# Substitutions in a nanobody against a Burkholderia sulfurtransferase

The target is a rhodanese-related sulfurtransferase from the Burkholderia cepacia complex, or possibly one domain of it: MTDPLTALQRWYASRCNGVWEHAHGIEIANIDNPGWRVKIDGASDGKPLDLHVERDEMDWISIRATDTAFAGYGGPGNLPELLALAADWIKEA

The starting binder is a 122-residue nanobody (VHH): QLQLVESGGGLVQPGGSLRLSCEASGFNFFLNEMGWYRQAPGKQRELVAFIDNGRRTNYADSVKGRFTISRDNAKNTVYLQMNSLRPEDTAIYYCATSPPKVVGRPDEEIYWGKGTPVTVSS

Folding the sequences together gives this model.
Amino acid sequence: MTDPLTALQRWYASRCNGVWEHAHGIEIANIDNPGWRVKIDGASDGKPLDLHVERDEMDWISIRATDTAFAGYGGPGNLPELLALAADWIKEA
Amino acid sequence: QLQLVESGGGLVQPGGSLRLSCEASGFNFFLNEMGWYRQAPGKQRELVAFIDNGRRTNYADSVKGRFTISRDNAKNTVYLQMNSLRPEDTAIYYCATSPPKVVGRPDEEIYWGKGTPVTVSS
Repeated sequence: MTDPLTALQRWYASRCNGVWEHAHGIEIANIDNPGWRVKIDGASDGKPLDLHVERDEMDWISIRATDTAFAGYGGPGNLPELLALAADWIKEA
Repeated sequence: QLQLVESGGGLVQPGGSLRLSCEASGFNFFLNEMGWYRQAPGKQRELVAFIDNGRRTNYADSVKGRFTISRDNAKNTVYLQMNSLRPEDTAIYYCATSPPKVVGRPDEEIYWGKGTPVTVSS
């Protein structure tokens, strides 16, 4: 099984063609909630997903994804989990 | 589409209580900050209370100890319990929502309901 970070990197690199990357890609940022946002645009075959899990004030995820876009949020310690779910969403499991 | 539907407003005597409700749809309720604002005639709209994704609350000084904001994520609903009401609480009360702020970027847009009027008068 490919590591989620490597899978996301490979997917991004495979899409770059001089044009697509001007408007699409992967963004990882902090939110002041606190936590993380993982946003992906420019897919074509993503599996729609609506997932909400709260385990603790600092341990939670919230994801809405369409076939073309993934928007995942989580607490400060949830980045690896978000990346794993994003990698599954782009079908790099 | 995003919708915020307020209810529970009305006429009440000073010292009375009201509970406002706001039913939300068309966005990630679990994630969004929810709040109540109010606007009295001739005044600017002001924050009354807000609650983030269920963890922290904040209140305007003028309502602390009298008003309580809460949310029910299973029902996509936010509430404002208003106790010990005063004539100066008379206003149109608006439900509001915004997504979490991304660090280092401008604040997110606030989305508003159409409001529910509250009148505190003897």

Residues are numbered sequentially along each chain, without an antibody numbering scheme. Nothing here has been assayed: all structures and effects on binding are computed predictions.

The site is mostly a surface of β-strands. Target Trp60, Tyr73 and Ile31 offer hydrophobic packing, Glu54, Asp56 and Glu57 form an acidic patch, and Asn30 and Asp32 offer backbone hydrogen bonds.

In the starting model, the binder's CDR1 lays Phe30 and Leu31 against target Trp60, while Arg55 in CDR2 forms a salt bridge with target Glu54. CDR3 rests Pro100 on target Ile31 and Tyr73, and pairs the backbones of Lys101 and Val103 with those of target Asp32 and Asn30. Each variant is built on and compared with the baseline, meaning the best design so far.

## N28G + P100I + V102Q

Once N28G + P100I + V102Q is in the sequence, predicted affinity is far lower. In the baseline, binder Asn28 hydrogen-bonds to target Ser62, Pro100 sits on the hydrophobic patch, and Val102 leans on target Arg37. Glycine has no side chain to replace the asparagine's, but the variant cannot be placed reliably, so its contacts are unknown and no single substitution can be blamed.

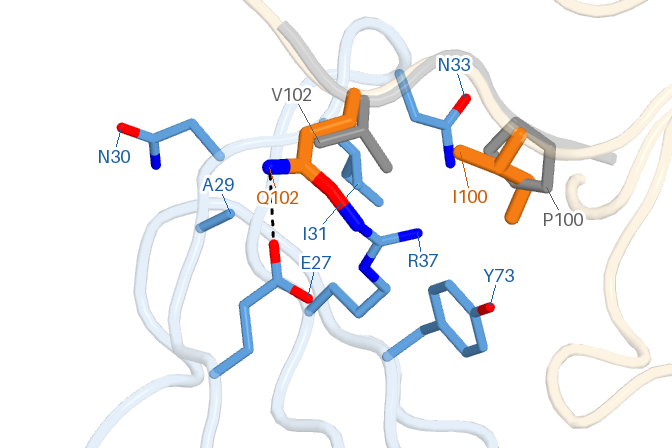
V102Q and P100I near target Ile31, Arg37 and Tyr73, with old side chains in gray, new ones in orange and target residues in blue. These views use one predicted model apiece and draw its polar contacts as dashes; the text follows the consensus of the predictions, so the two can differ.

## F27E + R55N + V102D

In silico, F27E + R55N + V102D should lower affinity sharply. Binder Phe27 only grazes target Arg64, whereas Arg55 pairs with target Glu54 and Val102 rests against target Arg37. The variant has no dependable pose. Removing a positive charge and adding negative ones may suit this largely acidic site poorly.

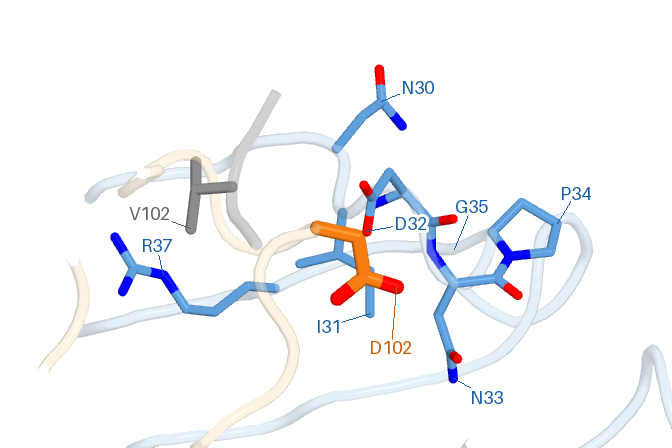
V102D, with the variant laid onto the earlier pose, near target Asn30, Asp32 and Arg37.

## N28T + K101S + V102I

With N28T + K101S + V102I, modelled binding weakens, and the starting design remains the baseline. The replaced binder residues contact target Ser62 and Arg64, Asp32, and Arg37, respectively. Serine could in principle keep the backbone hydrogen bond of binder Lys101, though it offers less packing surface. Without a trustworthy pose, the cause stays open.

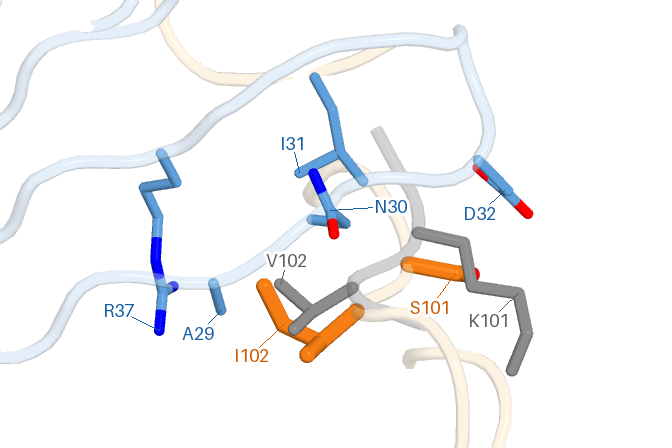
V102I and K101S beside target Ala29, Asp32 and Arg37.

## N28L + F30R + L31V

If N28L + F30R + L31V goes ahead, the baseline is predicted to be outperformed by a wide margin. Binder Leu28 trades the hydrogen bond to target Ser62 for packing against His52, Trp60 and Ser62. Where binder Phe30 lay on target Glu54, Trp60 and Ser62, Arg30 forms a salt bridge with Glu54 and a hydrogen bond to the Glu57 backbone. Binder Val31 keeps contact with target Trp60, leaves Tyr73, and bonds through its backbone to Asn33.

The pose shifts too. Binder Arg55 loses its salt bridge, while Pro99 reaches target Tyr73 and binder Glu108 pairs with target Arg37. A plausible reading is that CDR1 now puts aliphatic groups on the aromatic surface and a cation at the acidic patch, though the credit cannot be divided. All three substitutions carry forward as the new baseline.

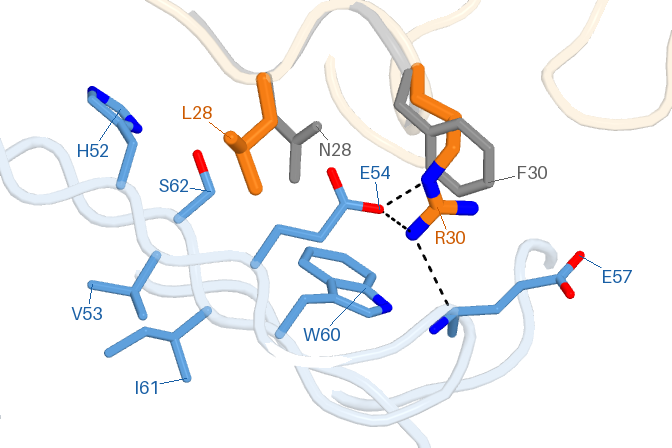
F30R and N28L, with the old binder laid onto the new pose, near target His52, Glu54, Glu57 and Trp60.

## N53L

Once N53L is in place, affinity is expected to be lower. Binder Asn53 hardly reaches target Asn33, while leucine lies against both Asn33 and Trp60. However, the pose moves, taking binder Leu28 off target Trp60 and binder Arg30 away from target Glu57. The added hydrophobic contact seems to come at the expense of the CDR1 arrangement.

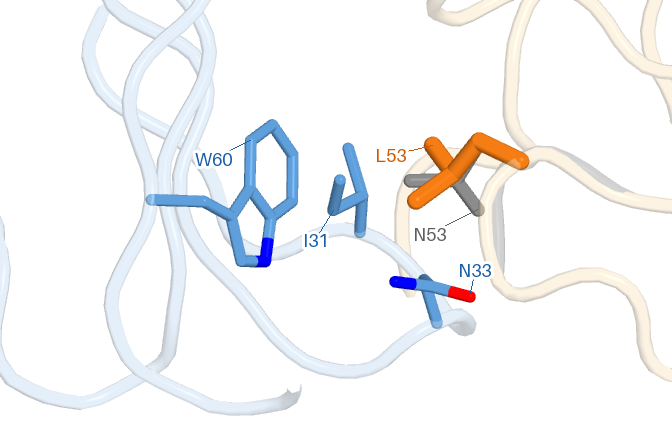
N53L, with the old binder laid onto the new pose, beside target Ile31, Asn33 and Trp60.

## F27G + R30Y + P100Y

By calculation, F27G + R30Y + P100Y should greatly reduce affinity. Binder position 27 stays marginal. Tyr30 hydrogen-bonds to the acidic patch and packs broadly, but cannot form arginine's salt bridge, and Tyr100 adds target Trp60 to proline's contacts. Meanwhile, binder Leu28 loses target Trp60 and Ser62. The large rings may disturb better interactions than they supply, although their effects are not separable from the glycine's.

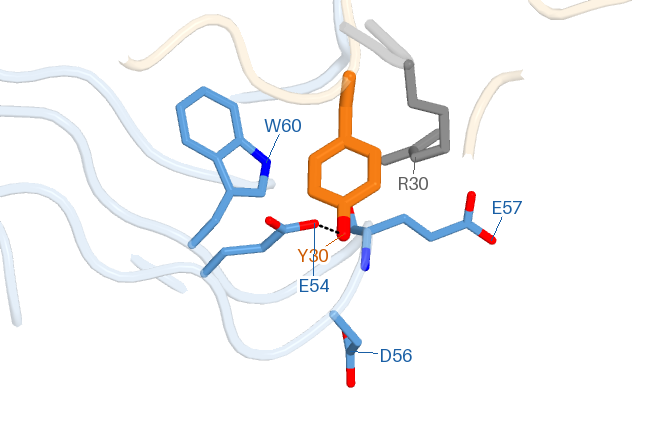
R30Y, with the old binder laid onto the new pose, against target Glu54, Asp56, Glu57 and Trp60.

## V103D

With V103D, predicted binding weakens. Binder Val103 pairs its backbone with target Asn30 and packs along Asn30, Ile31 and Asp32, whereas aspartate keeps no consistent contact. A carboxylate is probably unwelcome so near target Asp32. Even a backbone hydrogen bond can depend on the side chain that holds the segment in place.

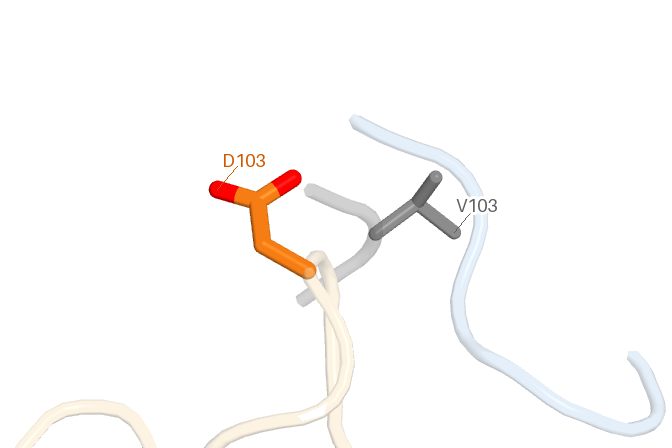
V103D, with the old binder laid onto the new pose and no target residue close enough to draw.

## V31S

If V31S is made, the baseline is expected to remain the better binder. Binder Ser31 still touches target Trp60 and gains a hydrogen bond to Ser62, but valine's backbone bond to target Asn33 is gone. The pose shifts, separating binder Leu28 from target Ser62 and binder Pro99 from target Tyr73. A small hydrophobic side chain appears to seat the loop better than a hydroxyl does.

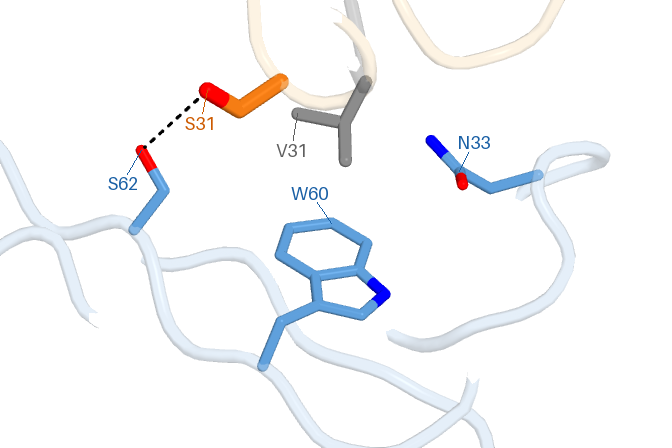
V31S among target Asn33, Trp60 and Ser62.

## V31M + N53H + V102M

Once V31M + N53H + V102M is introduced, computed affinity is much lower. Binder Met31 contacts target Tyr73 in place of Trp60 and Asn33. Binder His53 gains a hydrogen bond to target Asn33, and Met102 adds target Ile31 to valine's contacts. Elsewhere, binder Arg30 loses part of its hold on the acidic patch, and Glu108 loses its salt bridge to target Arg37. This variant alone cannot show which substitution is responsible.

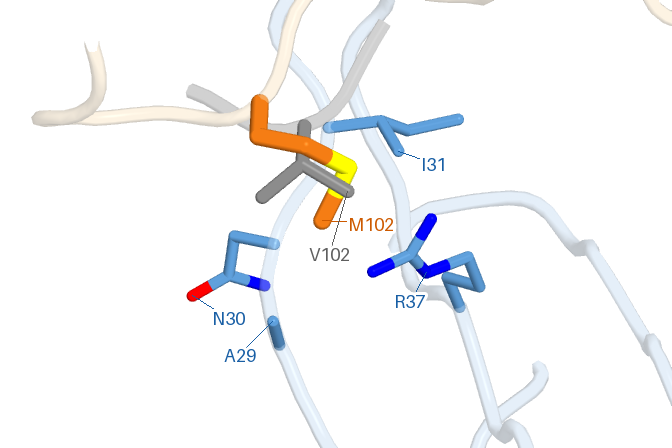
V102M beside target Ala29, Asn30, Ile31 and Arg37.

## P100I

In silico, P100I should lower affinity substantially. Isoleucine touches the same target residues as proline, Ile31, Asn33 and Tyr73, so the local contacts do not explain the drop. The pose changes, however, and binder Leu28 leaves target Trp60 while Arg30 loses its bond to the target's Glu57 backbone. Proline's ring restricts the backbone, which may hold CDR3 in a shape that also lets CDR1 fit.

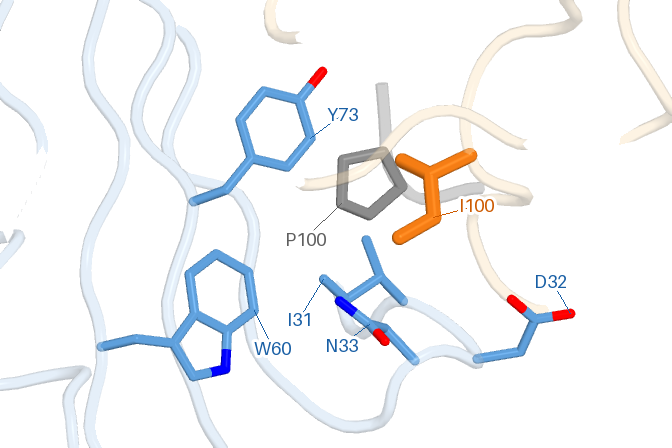
P100I against target Ile31, Asn33, Trp60 and Tyr73.

## V102M

With V102M alone, modelled binding weakens greatly. Binder Val102 lies against target Ala29 and Arg37, while methionine retains only Arg37. The salt bridge from binder Glu108 to that arginine disappears, as it does in the earlier combination containing V102M. A compact, branched side chain may leave the arginine better placed for this pairing.

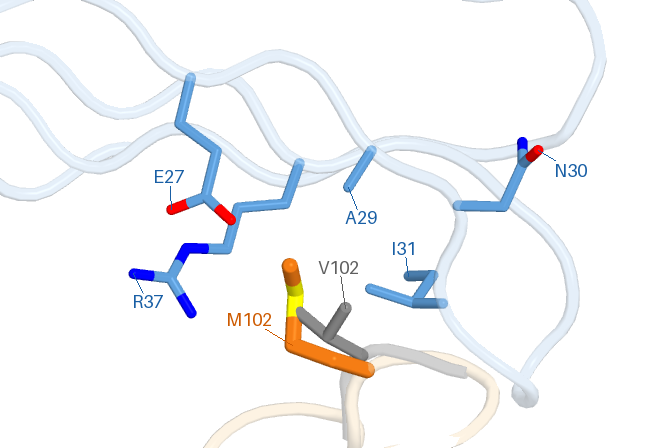
V102M near target Glu27, Ala29 and Arg37.

## P99L

If P99L goes ahead, the baseline is predicted to be the stronger binder. Binder Pro99 rests on target Tyr73, which leucine, despite its size, only brushes. In the shifted pose, binder Leu28 and Val31 reach that tyrosine, but Leu28 loses target Trp60 and Arg30 loses target Glu57. This proline may also matter for loop shape.

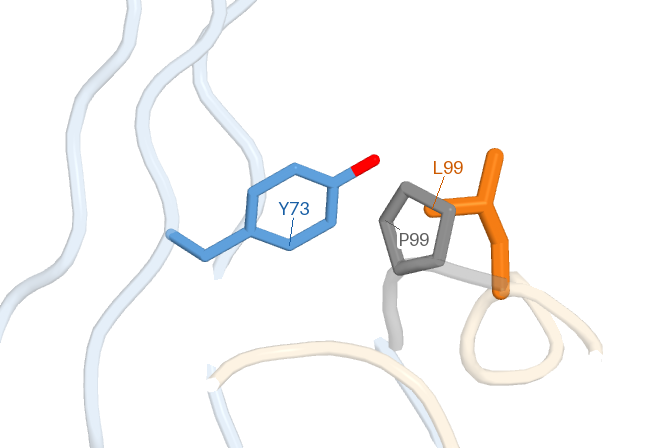
P99L next to target Tyr73.

## G26M + F27V + L28V

Once G26M + F27V + L28V is in the sequence, expected affinity falls steeply. Binder positions 26 and 27, previously peripheral, now lie against target Arg64 and Asp50, respectively. Val28 keeps none of leucine's packing on target His52, Trp60 and Ser62, and binder Arg30 loses target Glu57. Gains at the rim apparently fail to offset losses nearer the centre, though no substitution is isolated here.

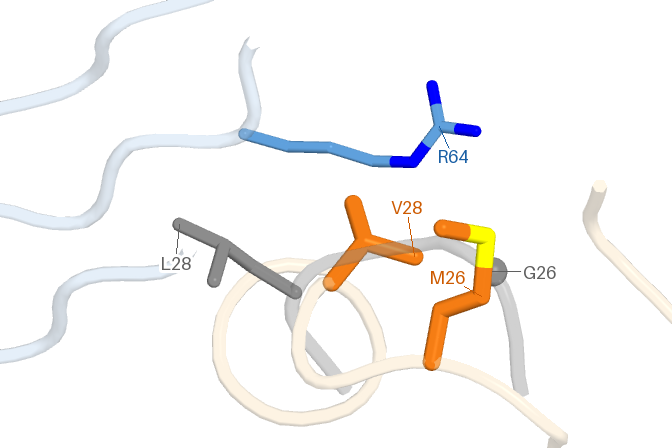
L28V and G26M, with the old binder laid onto the new pose, near target Arg64.

## F27E + P100E + R105E

In the model, F27E + P100E + R105E should cut affinity severely. No reliable pose emerges, so only the old contacts offer clues. Binder Phe27 is peripheral, but Pro100 occupies a largely hydrophobic spot, and Arg105 forms a salt bridge with target Glu27. Burying a carboxylate at the former and reversing the charge at the latter could both be costly.

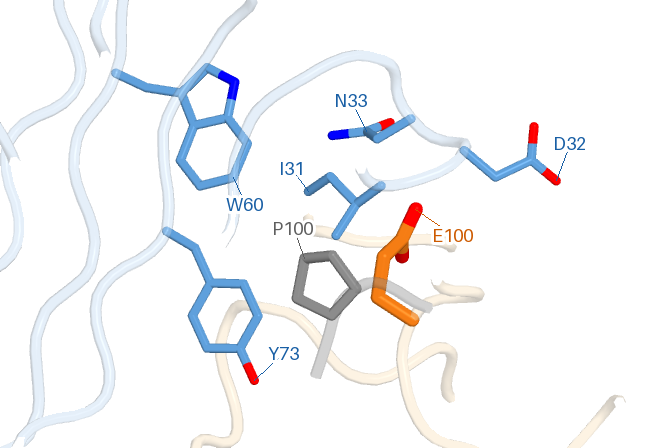
P100E near target Ile31, Asp32, Trp60 and Tyr73.

## F27S + V102Y + R105I

With F27S + V102Y + R105I, predicted binding is far weaker, and again the binder's placement is uncertain. Isoleucine cannot reproduce binder Arg105's salt bridge to target Glu27, and tyrosine may be too bulky for valine's place by target Ala29 and Arg37. Binder Phe27 scarcely meets the target, but could be supporting CDR1 from within.

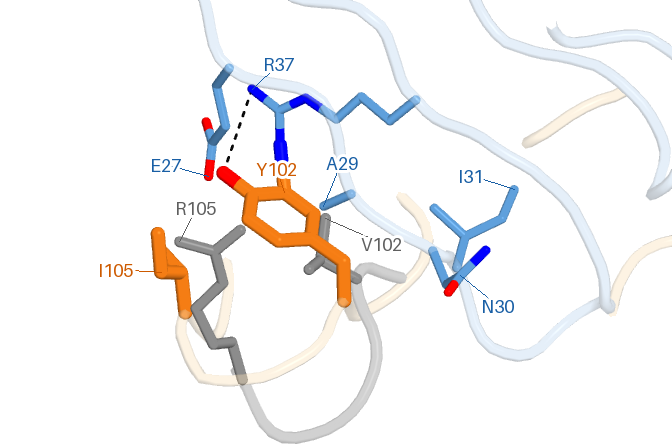
V102Y and R105I near target Glu27, Ala29 and Arg37.

## N53H

If N53H is made on its own, the variant is predicted to outperform the baseline. Where binder Asn53 only skims target Asn33, histidine lies against it and hydrogen-bonds to target Asp32. Unlike leucine at this position, the imidazole ring offers both packing surface and a polar partner, apparently without unsettling CDR1.

N53H is carried into the new baseline. Its earlier appearance alongside V31M and V102M shows how a helpful substitution can be hidden in an unfavorable combination.

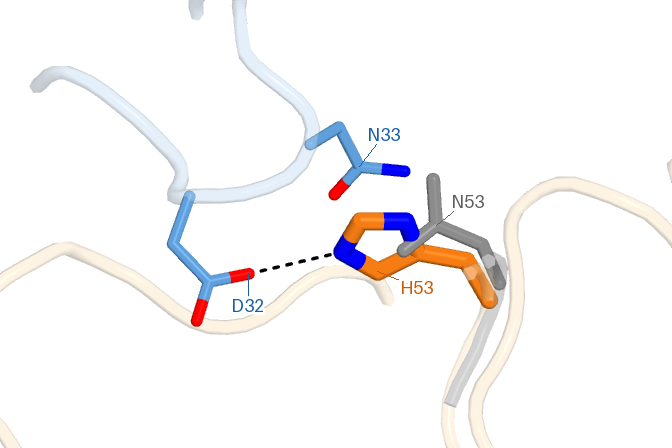
N53H beside target Asp32 and Asn33.

## P100I with His53 present

Once P100I is added to this baseline, predicted affinity is again far lower. Isoleucine still meets target Ile31, Asn33 and Tyr73, but the pose shifts. Binder Leu28 moves onto target Tyr73 and loses Glu54, Trp60 and Ser62. A similar displacement in both backgrounds supports the inference that Pro100 helps position the whole interface.

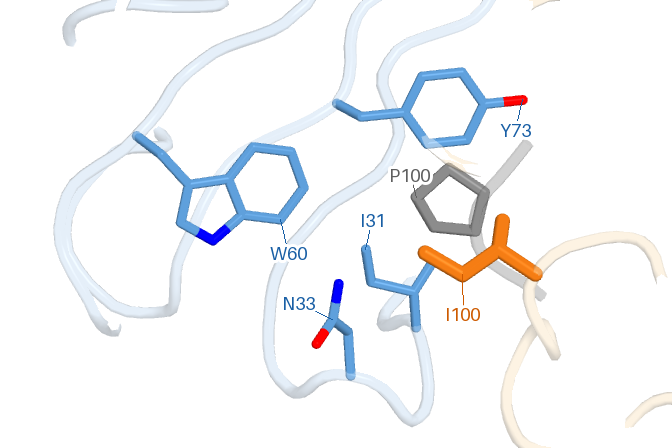
P100I among target Ile31, Asn33, Trp60 and Tyr73.

## The resulting design

The best design overall carries N28L + F30R + L31V + N53H. It is predicted to bind far better than the start, with moderate confidence in the modelled interface.

Its sequence is: QLQLVESGGGLVQPGGSLRLSCEASGFLFRVNEMGWYRQAPGKQRELVAFIDHGRRTNYADSVKGRFTISRDNAKNTVYLQMNSLRPEDTAIYYCATSPPKVVGRPDEEIYWGKGTPVTVSS

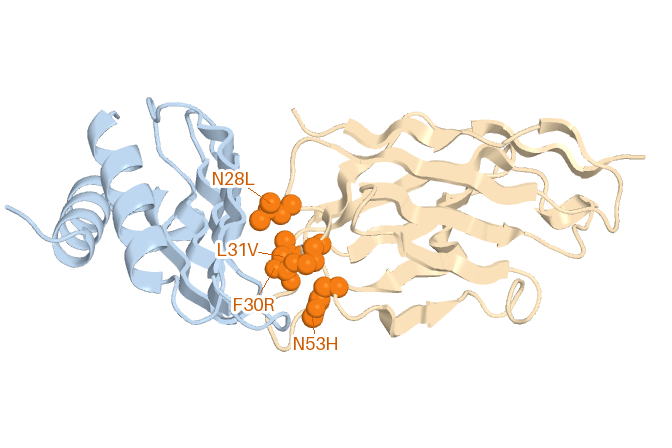
The whole complex, with the target in pale blue, the binder in pale orange and the side chains from N28L + F30R + L31V + N53H as orange spheres.

## What this target wants from a binder

In CDR1, the predictions favor a combination: Leu28 reaching across target His52, Trp60 and Ser62, a positive Arg30 at target Glu54 and Glu57, and a small hydrophobic Val31 on target Trp60. In CDR2, they favor the polar ring of His53 against target Asp32 and Asn33.

In CDR3, they favor keeping Pro99 and Pro100 on target Tyr73, compact valines at 102 and 103, and the backbone pairing with target Asn30 and Asp32. Binder Arg105 and Glu108 supply complementary charges for target Glu27 and Arg37, although neither is tested alone.

The predictions disfavor replacing either proline, lengthening binder position 102, or placing aspartate at 103, serine at 31 or leucine at 53. Extra local contact tends not to help when it draws binder Leu28 off target Trp60 or binder Arg30 away from the acidic patch.